An arginine projects from a helix of alanine–tRNA ligase, with aspartates on either side of it and a glycine-rich strand nearby. This surface was the target for a nanobody, mutated in successive trials. Nothing was assayed: the structures and all effects on binding were a model's predictions.

Target sequence: MKEKAAAAAAGDVFKNVQEANGHRYIASQVSVSDAGALRTFADNWKQKDYSDVLVLVAAIGDKVNVLVASKTKDVHAGNVIKELAPIVDGRGGGKPDMAMAGGSNQAKIQELLDAVAGKL

Starting nanobody: EVQLVESGGGLVQPGGSLTLSCAASGSISGFDLMAWYRQAPGKKRELVAGITSSGTAVYMDSVKGRFTISRDNAKNSVYLQMNSLRAEDTAVYYCAAFRMGGEYEEYWGQGTLVTVSS

Predicted structure:
Amino acid sequence: MKEKAAAAAAGDVFKNVQEANGHRYIASQVSVSDAGALRTFADNWKQKDYSDVLVLVAAIGDKVNVLVASKTKDVHAGNVIKELAPIVDGRGGGKPDMAMAGGSNQAKIQELLDAVAGKL
Amino acid sequence: EVQLVESGGGLVQPGGSLTLSCAASGSISGFDLMAWYRQAPGKKRELVAGITSSGTAVYMDSVKGRFTISRDNAKNSVYLQMNSLRAEDTAVYYCAAFRMGGEYEEYWGQGTLVTVSS
């Protein structure tokens, strides 16, 4: 049951492609049991042309994990993470193509997702 | 700072088996994900199998039922048992480790070549 639910969540994650500042992006909350699983979503995203940028947020326990991945030189994932992380009272960083953050404010997850367009 | 060293690659016939090993220079218990990736010539690097800190294993569809990832925290090692090998499994296989609390960190090995050929 849990394995089927995770597979269905993965398929739904990549459905809603949006656009801002000339970049196609996905910004979604995902249901995962640990932070390691977020990284595997980004790997799956890289295998097909879903979008230029991926932003995923997960509430795990009492924490928030955020992942940003980018296929375009025009969007630096590390910089986007540094702008988004404070929304959830978090910190993070990374490389131009992949960055992550950890935070504590689960009440602000939707605010973080809504802010993505303005950070691209 | 952690170094990852892969071993166990080689030439094998279709239908054969290999076990890949990844030895870490330090404790692996602090990584949120340990994983095997592969890159065939002219292709993008892709996740093959991963194992999280909670012990959950994830596999790409084409290897499910044939490959098994495992880890041994006492030996600071991660393993990939590869059975029923096919020509399309030919690739350089990389061990990777990821830490995601606080600062994002990723570590990669140098890779070990697996060739599946008649």
């Amino acid at each position: 049951m849990k394995e089927k639910a995770a597979a269905a969540a993965a398929g739904d994650v990549f459905k809603n492609v949006q656009e801002a500042n000339g970049h196609r992006y996905i910004a979604s909350q995902v249901s995962v049991s640990d932070a390691g699983a977020l990284r595997t979503f980004a790997d799956n995203w890289k295998q097909k042309d879903y979008s230029d940028v991926l932003v995923l947020v997960a509430a795990i326990g009492d924490k928030v994990n955020v992942l940003v991945a980018s296929k375009t030189k025009d969007v630096h994932a590390g910089n986007v993470i540094k702008e988004l992380a404070p929304i959830v009272d978090g910190r993070g960083g990374g490389k131009p193509d992949m960055a992550m953050a950890g935070g504590s404010n689960q009440a602000k997850i939707q605010e973080l997702l809504d802010a993505v367009a303005g950070k691209l | 700072e952690v170094q990852l060293v892969e071993s166990g690659g080689g030439l094998v016939q279709p239908g054969g088996s290999l076990t890949l090993s990844c030895a870490a220079s330090g404790s692996i218990s602090g990584f949120d994900l340990m994983a095997w990736y592969r890159q065939a010539p002219g292709k993008k690097r892709e996740l093959v199998a991963g194992i999280t800190s909670s012990g959950t294993a994830v596999y790409m569809d084409s290897v499910k039922g044939r490959f098994t990832i495992s880890r041994d925290n006492a030996k600071n090692s991660v393993y990939l048992q590869m059975n029923s090998l096919r020509a399309e499994d030919t690739a350089v296989y990389y061990c990777a480790a990821f830490r995601m609390g606080g600062e994002y960190e990723e570590y990669w090995g140098q890779g070990t070549l697996v060739t599946v050929s008649s």

Numbering runs sequentially along each chain, not by an antibody scheme. At the start, that arginine, target Arg39, touched the nanobody's Leu33, Phe98, Met100 and Tyr104. CDR2 hydrogen-bonded to target Asp34, and the framework lay against target Thr40 and Asp43. Each trial was built on and compared with the working design, the best so far.

## Trial 1: F98Y

F98Y, in CDR3, was far inferior by the score. Phe98 had rested against target Arg39, and with tyrosine the nanobody could not be placed reliably. The added hydroxyl may have found neither room nor a partner.

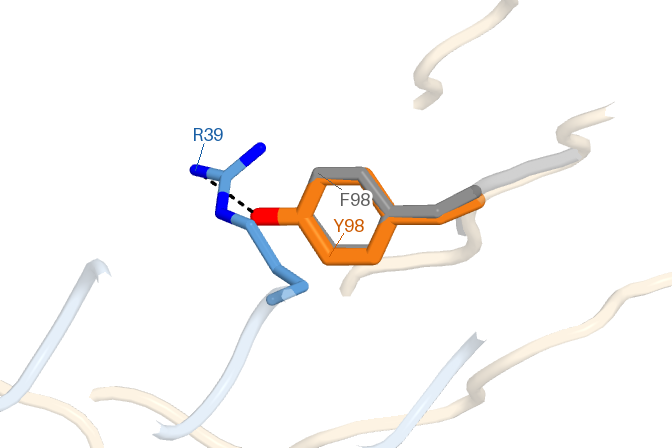
F98Y beside target Arg39, with the old side chain in gray, the new one in orange and the target in blue. Here and below, any dashes link polar atoms that lie close in one sampled model; a bond that most other predictions lack is treated as absent in the text.

## Trial 2: M100L and Y104S

The CDR3 pair M100L and Y104S proved far inferior by the score. The nanobody's Met100 had covered target Ala35, Gly36, Arg39 and Met100, while Tyr104 had hydrogen-bonded to Arg39 and touched target Met98 and Met100. No dependable binding mode remained. Losing the large ring was a plausible cause, but this trial could not separate the mutations.

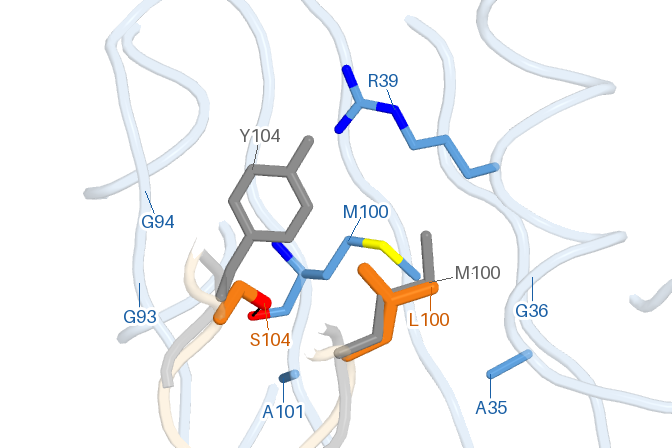
M100L and Y104S among target residues including Ala35, Arg39, Gly94 and Met100.

## Trial 3: G101D and E103V

Together, G101D and E103V in CDR3 were superior by the score, and both entered the working design. Neither position touched the target consistently before or after, so contacts did not explain the gain. The pair may have altered the loop's preferred shape.

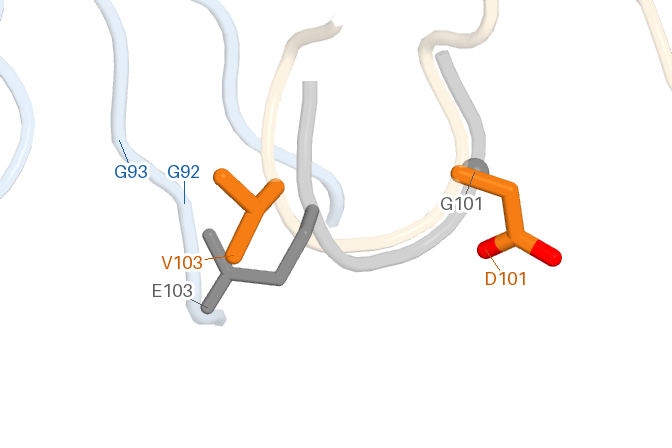
G101D and E103V with target Gly92 and Gly93.

## Trial 4: F98W

With F98W, the design was far inferior by the score. Phenylalanine's packing on target Arg39 gave way to an uncertain complex. Tryptophan is also aromatic, but its double ring was probably too bulky here.

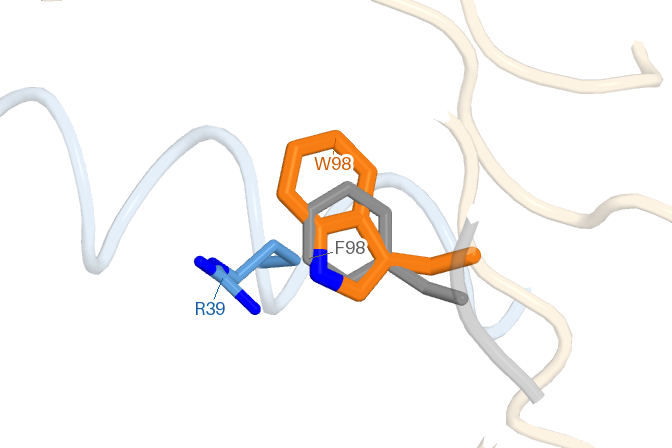
F98W next to target Arg39.

## Trial 5: F98Q

F98Q came out far inferior by the score. A flexible amide replaced the ring against target Arg39, and the model found no convincing placement. Taken with tyrosine and tryptophan, this suggested a need for a nonpolar ring of phenylalanine's size.

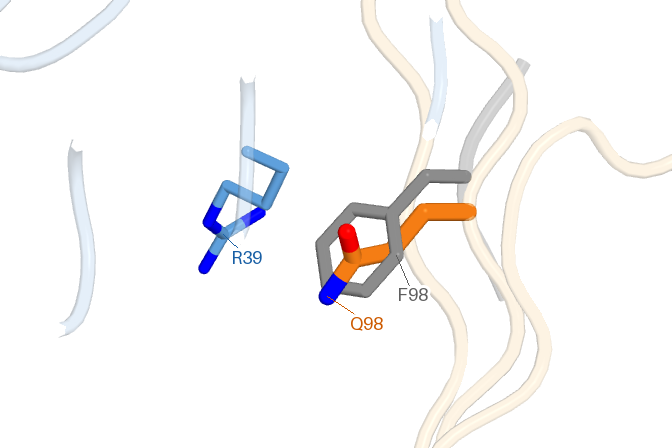
F98Q with target Arg39.

## Trial 6: G102Y

G102Y, in CDR3, scored about level with the working design and was not kept. The glycine had only grazed target Gly92, Gly93 and Met100, whereas tyrosine lay against the target's Arg91 and Gly102. There seemed to be room for a ring, but the extra contact brought no predicted benefit.

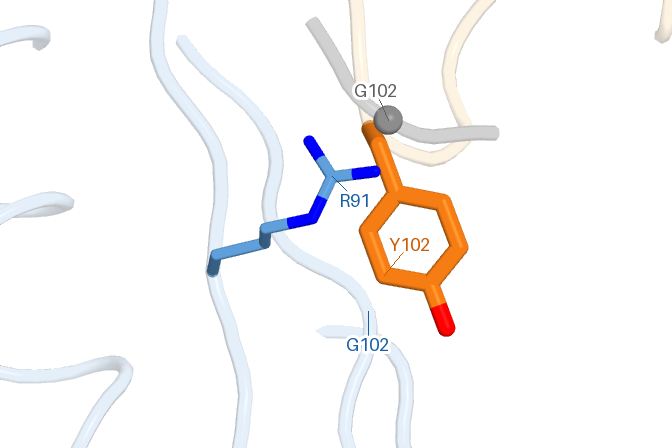
G102Y with the target's Arg91 and Gly102.

## Trial 7: T52S

The CDR2 mutation T52S was far inferior by the score. Serine kept the hydrogen bond and packing with target Asp34 but lost contact with Gly36. Framework Tyr37 gained a hydrogen bond to target Arg39, which did not compensate. Glycine leaves a helix's backbone exposed, and threonine's methyl group probably filled that shallow space.

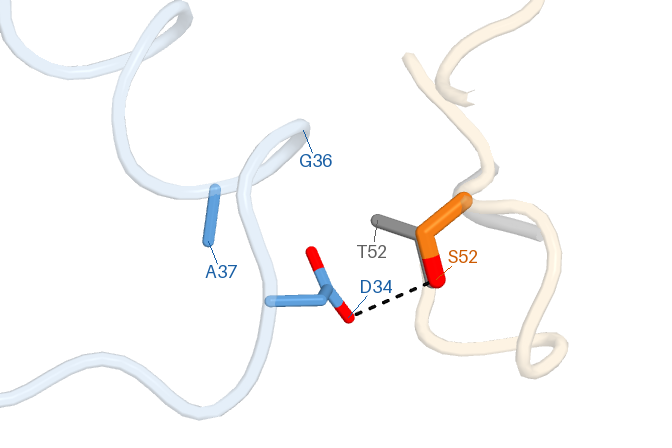
T52S beside target Asp34, Gly36 and Ala37.

## Trial 8: Y104Q

Y104Q left the design far inferior by the score. In the working design, Tyr104 hydrogen-bonded to target Arg39 and packed across Arg39, Gly94, Met98 and Met100. Glutamine retained only the last contact, and the nanobody's Leu33 came away from target Gly36. An amide apparently could not stand in for the broad ring and its hydroxyl.

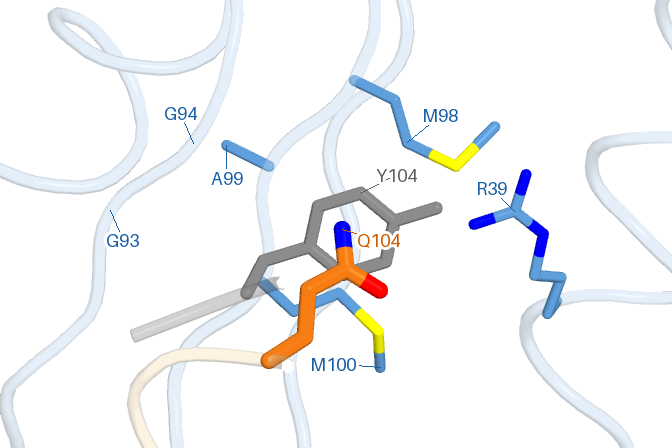
Y104Q among target residues including Arg39, Gly94, Met98 and Met100.

## Trial 9: L33Q

In CDR1, L33Q was far inferior by the score. Leucine had sat against target Gly36 and Arg39; with glutamine, the docking became unreliable. The glycine and the arginine's hydrocarbon stem likely suited a nonpolar neighbour better than an amide needing hydrogen bonds.

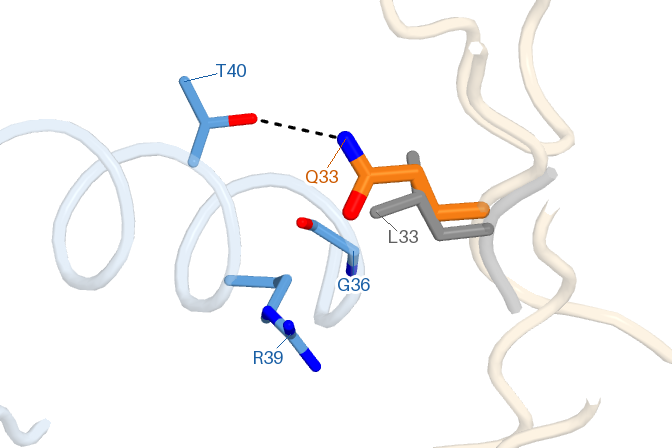
L33Q facing target Gly36, Arg39 and Thr40.

## Trial 10: E106Y

E106Y, late in CDR3, was inferior by the score, and by a wide margin. Glutamate had formed salt bridges with target Arg39 and Lys95, and the mutant had no trustworthy placement. Removing the negative charge between those basic residues was the likely cost.

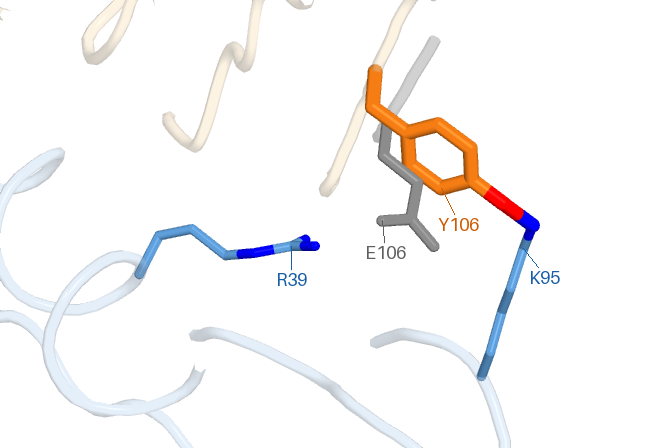
E106Y with target Arg39 and Lys95.

## Trial 11: V58I

V58I, in CDR2, was superior by the score and was carried forward. Valine had merely brushed target Glu3, whereas isoleucine settled against Ala37 and Thr40 on the target helix. One more carbon seemed to give it the reach to meet their methyl groups.

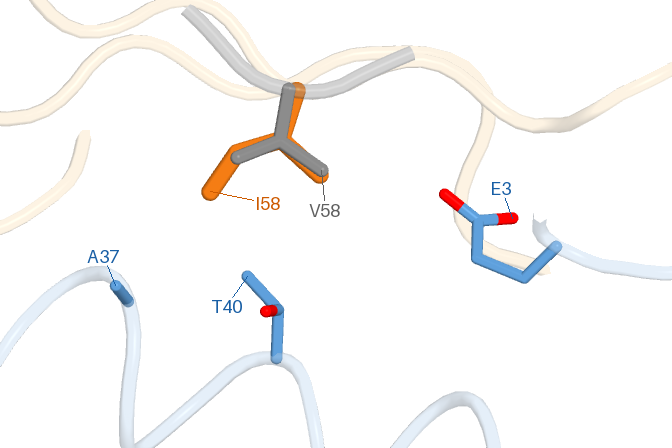
V58I with target Glu3, Ala37 and Thr40.

## Trial 12: D32H and E106Y

Combining D32H in CDR1 with E106Y gave a design far inferior by the score. Asp32 had scarcely met target Gly36; histidine packed against Ala35, and the nanobody's Ser53 and Ser54 backbone gained hydrogen bonds to target Asp34. However, Tyr106 only leaned on target Lys95, both salt bridges vanished, and the nanobody's Met100 left target Arg39. Given the result for E106Y alone, the lost charge probably outweighed the additions.

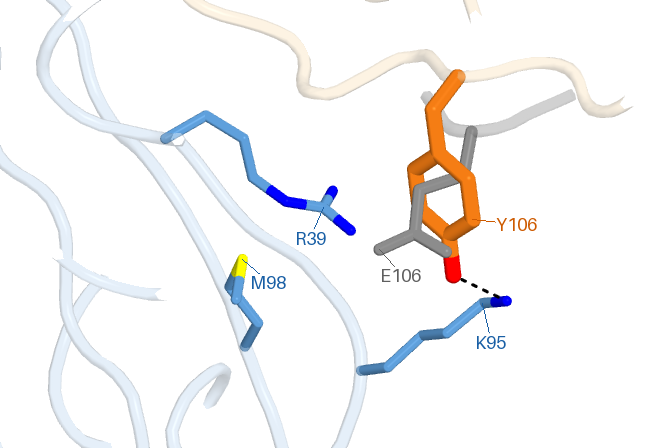
E106Y with target Arg39, Lys95 and Met98.

## Trial 13: Y104F

By the score, Y104F was far inferior. The ring still touched target Met98 and Met100, but lost the hydrogen bond to Arg39 and the packing on Arg39 and Gly94. Since only the hydroxyl was removed, its bond may also have held the ring in position.

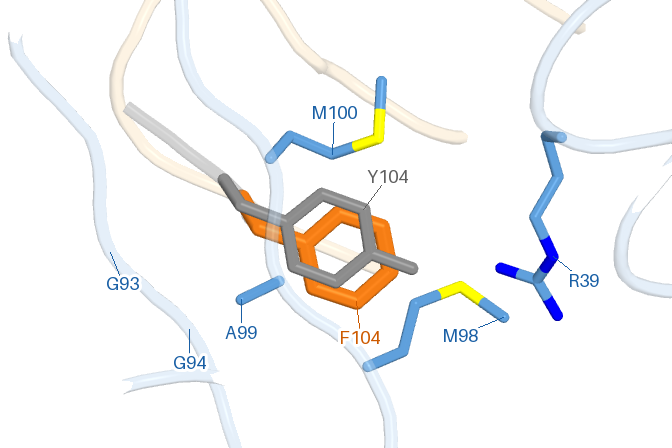
Y104F near target residues including Arg39, Gly94, Met98 and Met100.

## Trial 14: Y104W

Y104W turned out far inferior by the score. Tryptophan touched target Arg39 and Met100 without tyrosine's hydrogen bond, and the nanobody shifted. Its Tyr37 bonded to target Arg39 and its Met100 reached target Ala101, but Leu33, Thr52 and Ile58 lost target Arg39, Gly36 and Ala37, respectively. The larger ring appeared to disturb the fit along the helix.

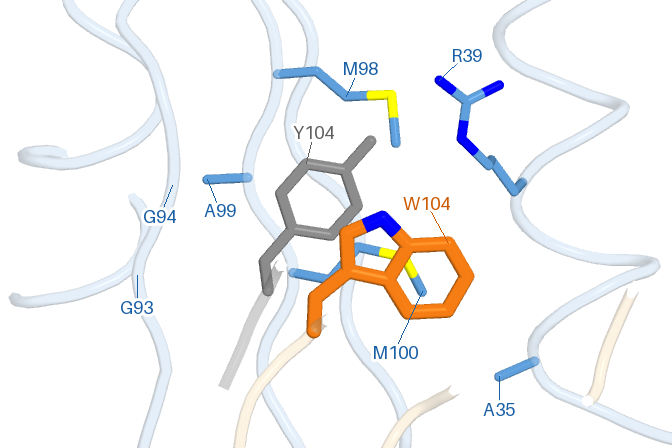
Y104W among target residues including Ala35, Arg39, Met98 and Met100.

## Trial 15: A57L

A57L, in CDR2, was superior by the score and joined the working design. Neither alanine nor leucine made lasting contact with the target, but hydrogen bonds appeared elsewhere: framework Lys44 to the backbone of target Lys46, the backbone of framework Arg45 to target Gln47, and Thr56 to target Asp34. The effect was presumably indirect, perhaps a small change in how the nanobody sat.

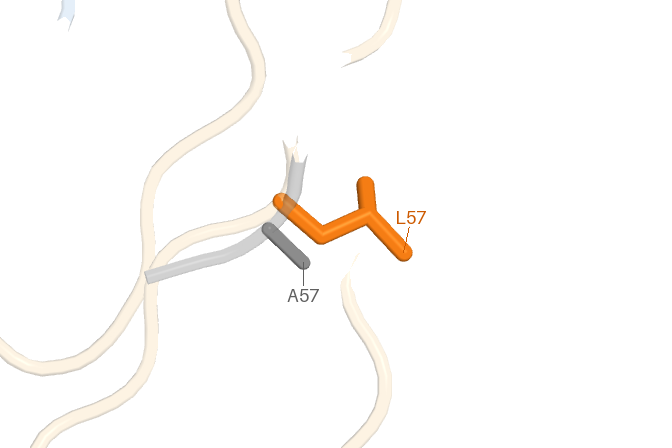
A57L, with no target residue close enough to be drawn.

## Trial 16: T56S and M100L

T56S in CDR2 and M100L in CDR3 together left the score essentially unchanged, and neither was adopted. Position 56 exchanged its hydrogen bond to target Asp34 for one to Ser33. Leu100 kept methionine's contacts with target Ala35, Arg39 and Met100, losing only Gly36. This tolerance pointed to Y104S as the likelier problem in trial 2.

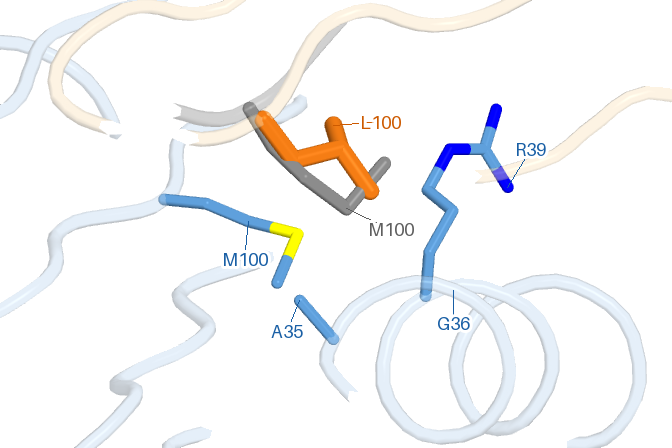
M100L with the target's Ala35, Gly36, Arg39 and Met100.

## Trial 17: T56A and I58M

The CDR2 pair T56A and I58M was far inferior by the score. Alanine lost the hydrogen bond to target Asp34. Methionine touched target Ala37 and Thr40, where isoleucine by then touched only Ala37, and Tyr104 lost a contact with target Ala99. The missing hydroxyl was a reasonable suspect, though methionine's flexibility could also have contributed.

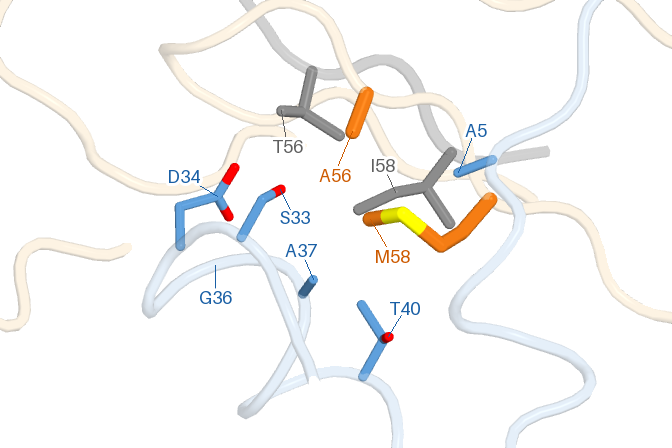
T56A and I58M with target residues including Asp34, Ala37 and Thr40.

## The final design

The best design came from trial 15. It carried G101D, E103V, V58I and A57L, was far superior to the start by the score, and had a confidently predicted interface.

Final nanobody: EVQLVESGGGLVQPGGSLTLSCAASGSISGFDLMAWYRQAPGKKRELVAGITSSGTLIYMDSVKGRFTISRDNAKNSVYLQMNSLRAEDTAVYYCAAFRMDGVYEEYWGQGTLVTVSS

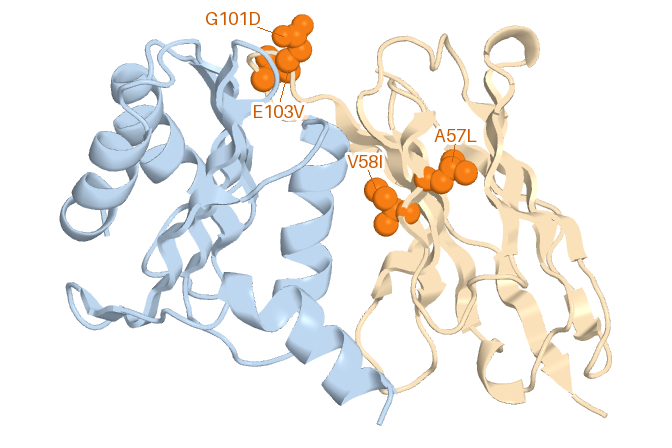
The final complex, with the target pale blue, the nanobody pale orange and side chains that differ from the start as orange spheres.

## What the target wanted

The predictions favored a binder that enclosed target Arg39: nonpolar leucine at 33, phenylalanine at 98, hydrogen-bonding tyrosine at 104, and glutamate at 106, which also paired with target Lys95. Position 100 suited methionine or, alongside T56S, leucine.

In CDR2 they favored hydroxyls at 52, 54 and 56 around target Asp34, with threonine at 52, leucine at 57, and isoleucine at 58 against target Ala37. Framework Tyr37, Lys44, Arg45 and Leu47 met the far end of the helix but were never varied.

The changes to avoid, on these predictions, were altering the rings at 98 and 104, making 33 polar, trimming 52 or neutralizing 106. The gains came from positions that had barely engaged the target, if at all, with the residues around Arg39 left intact.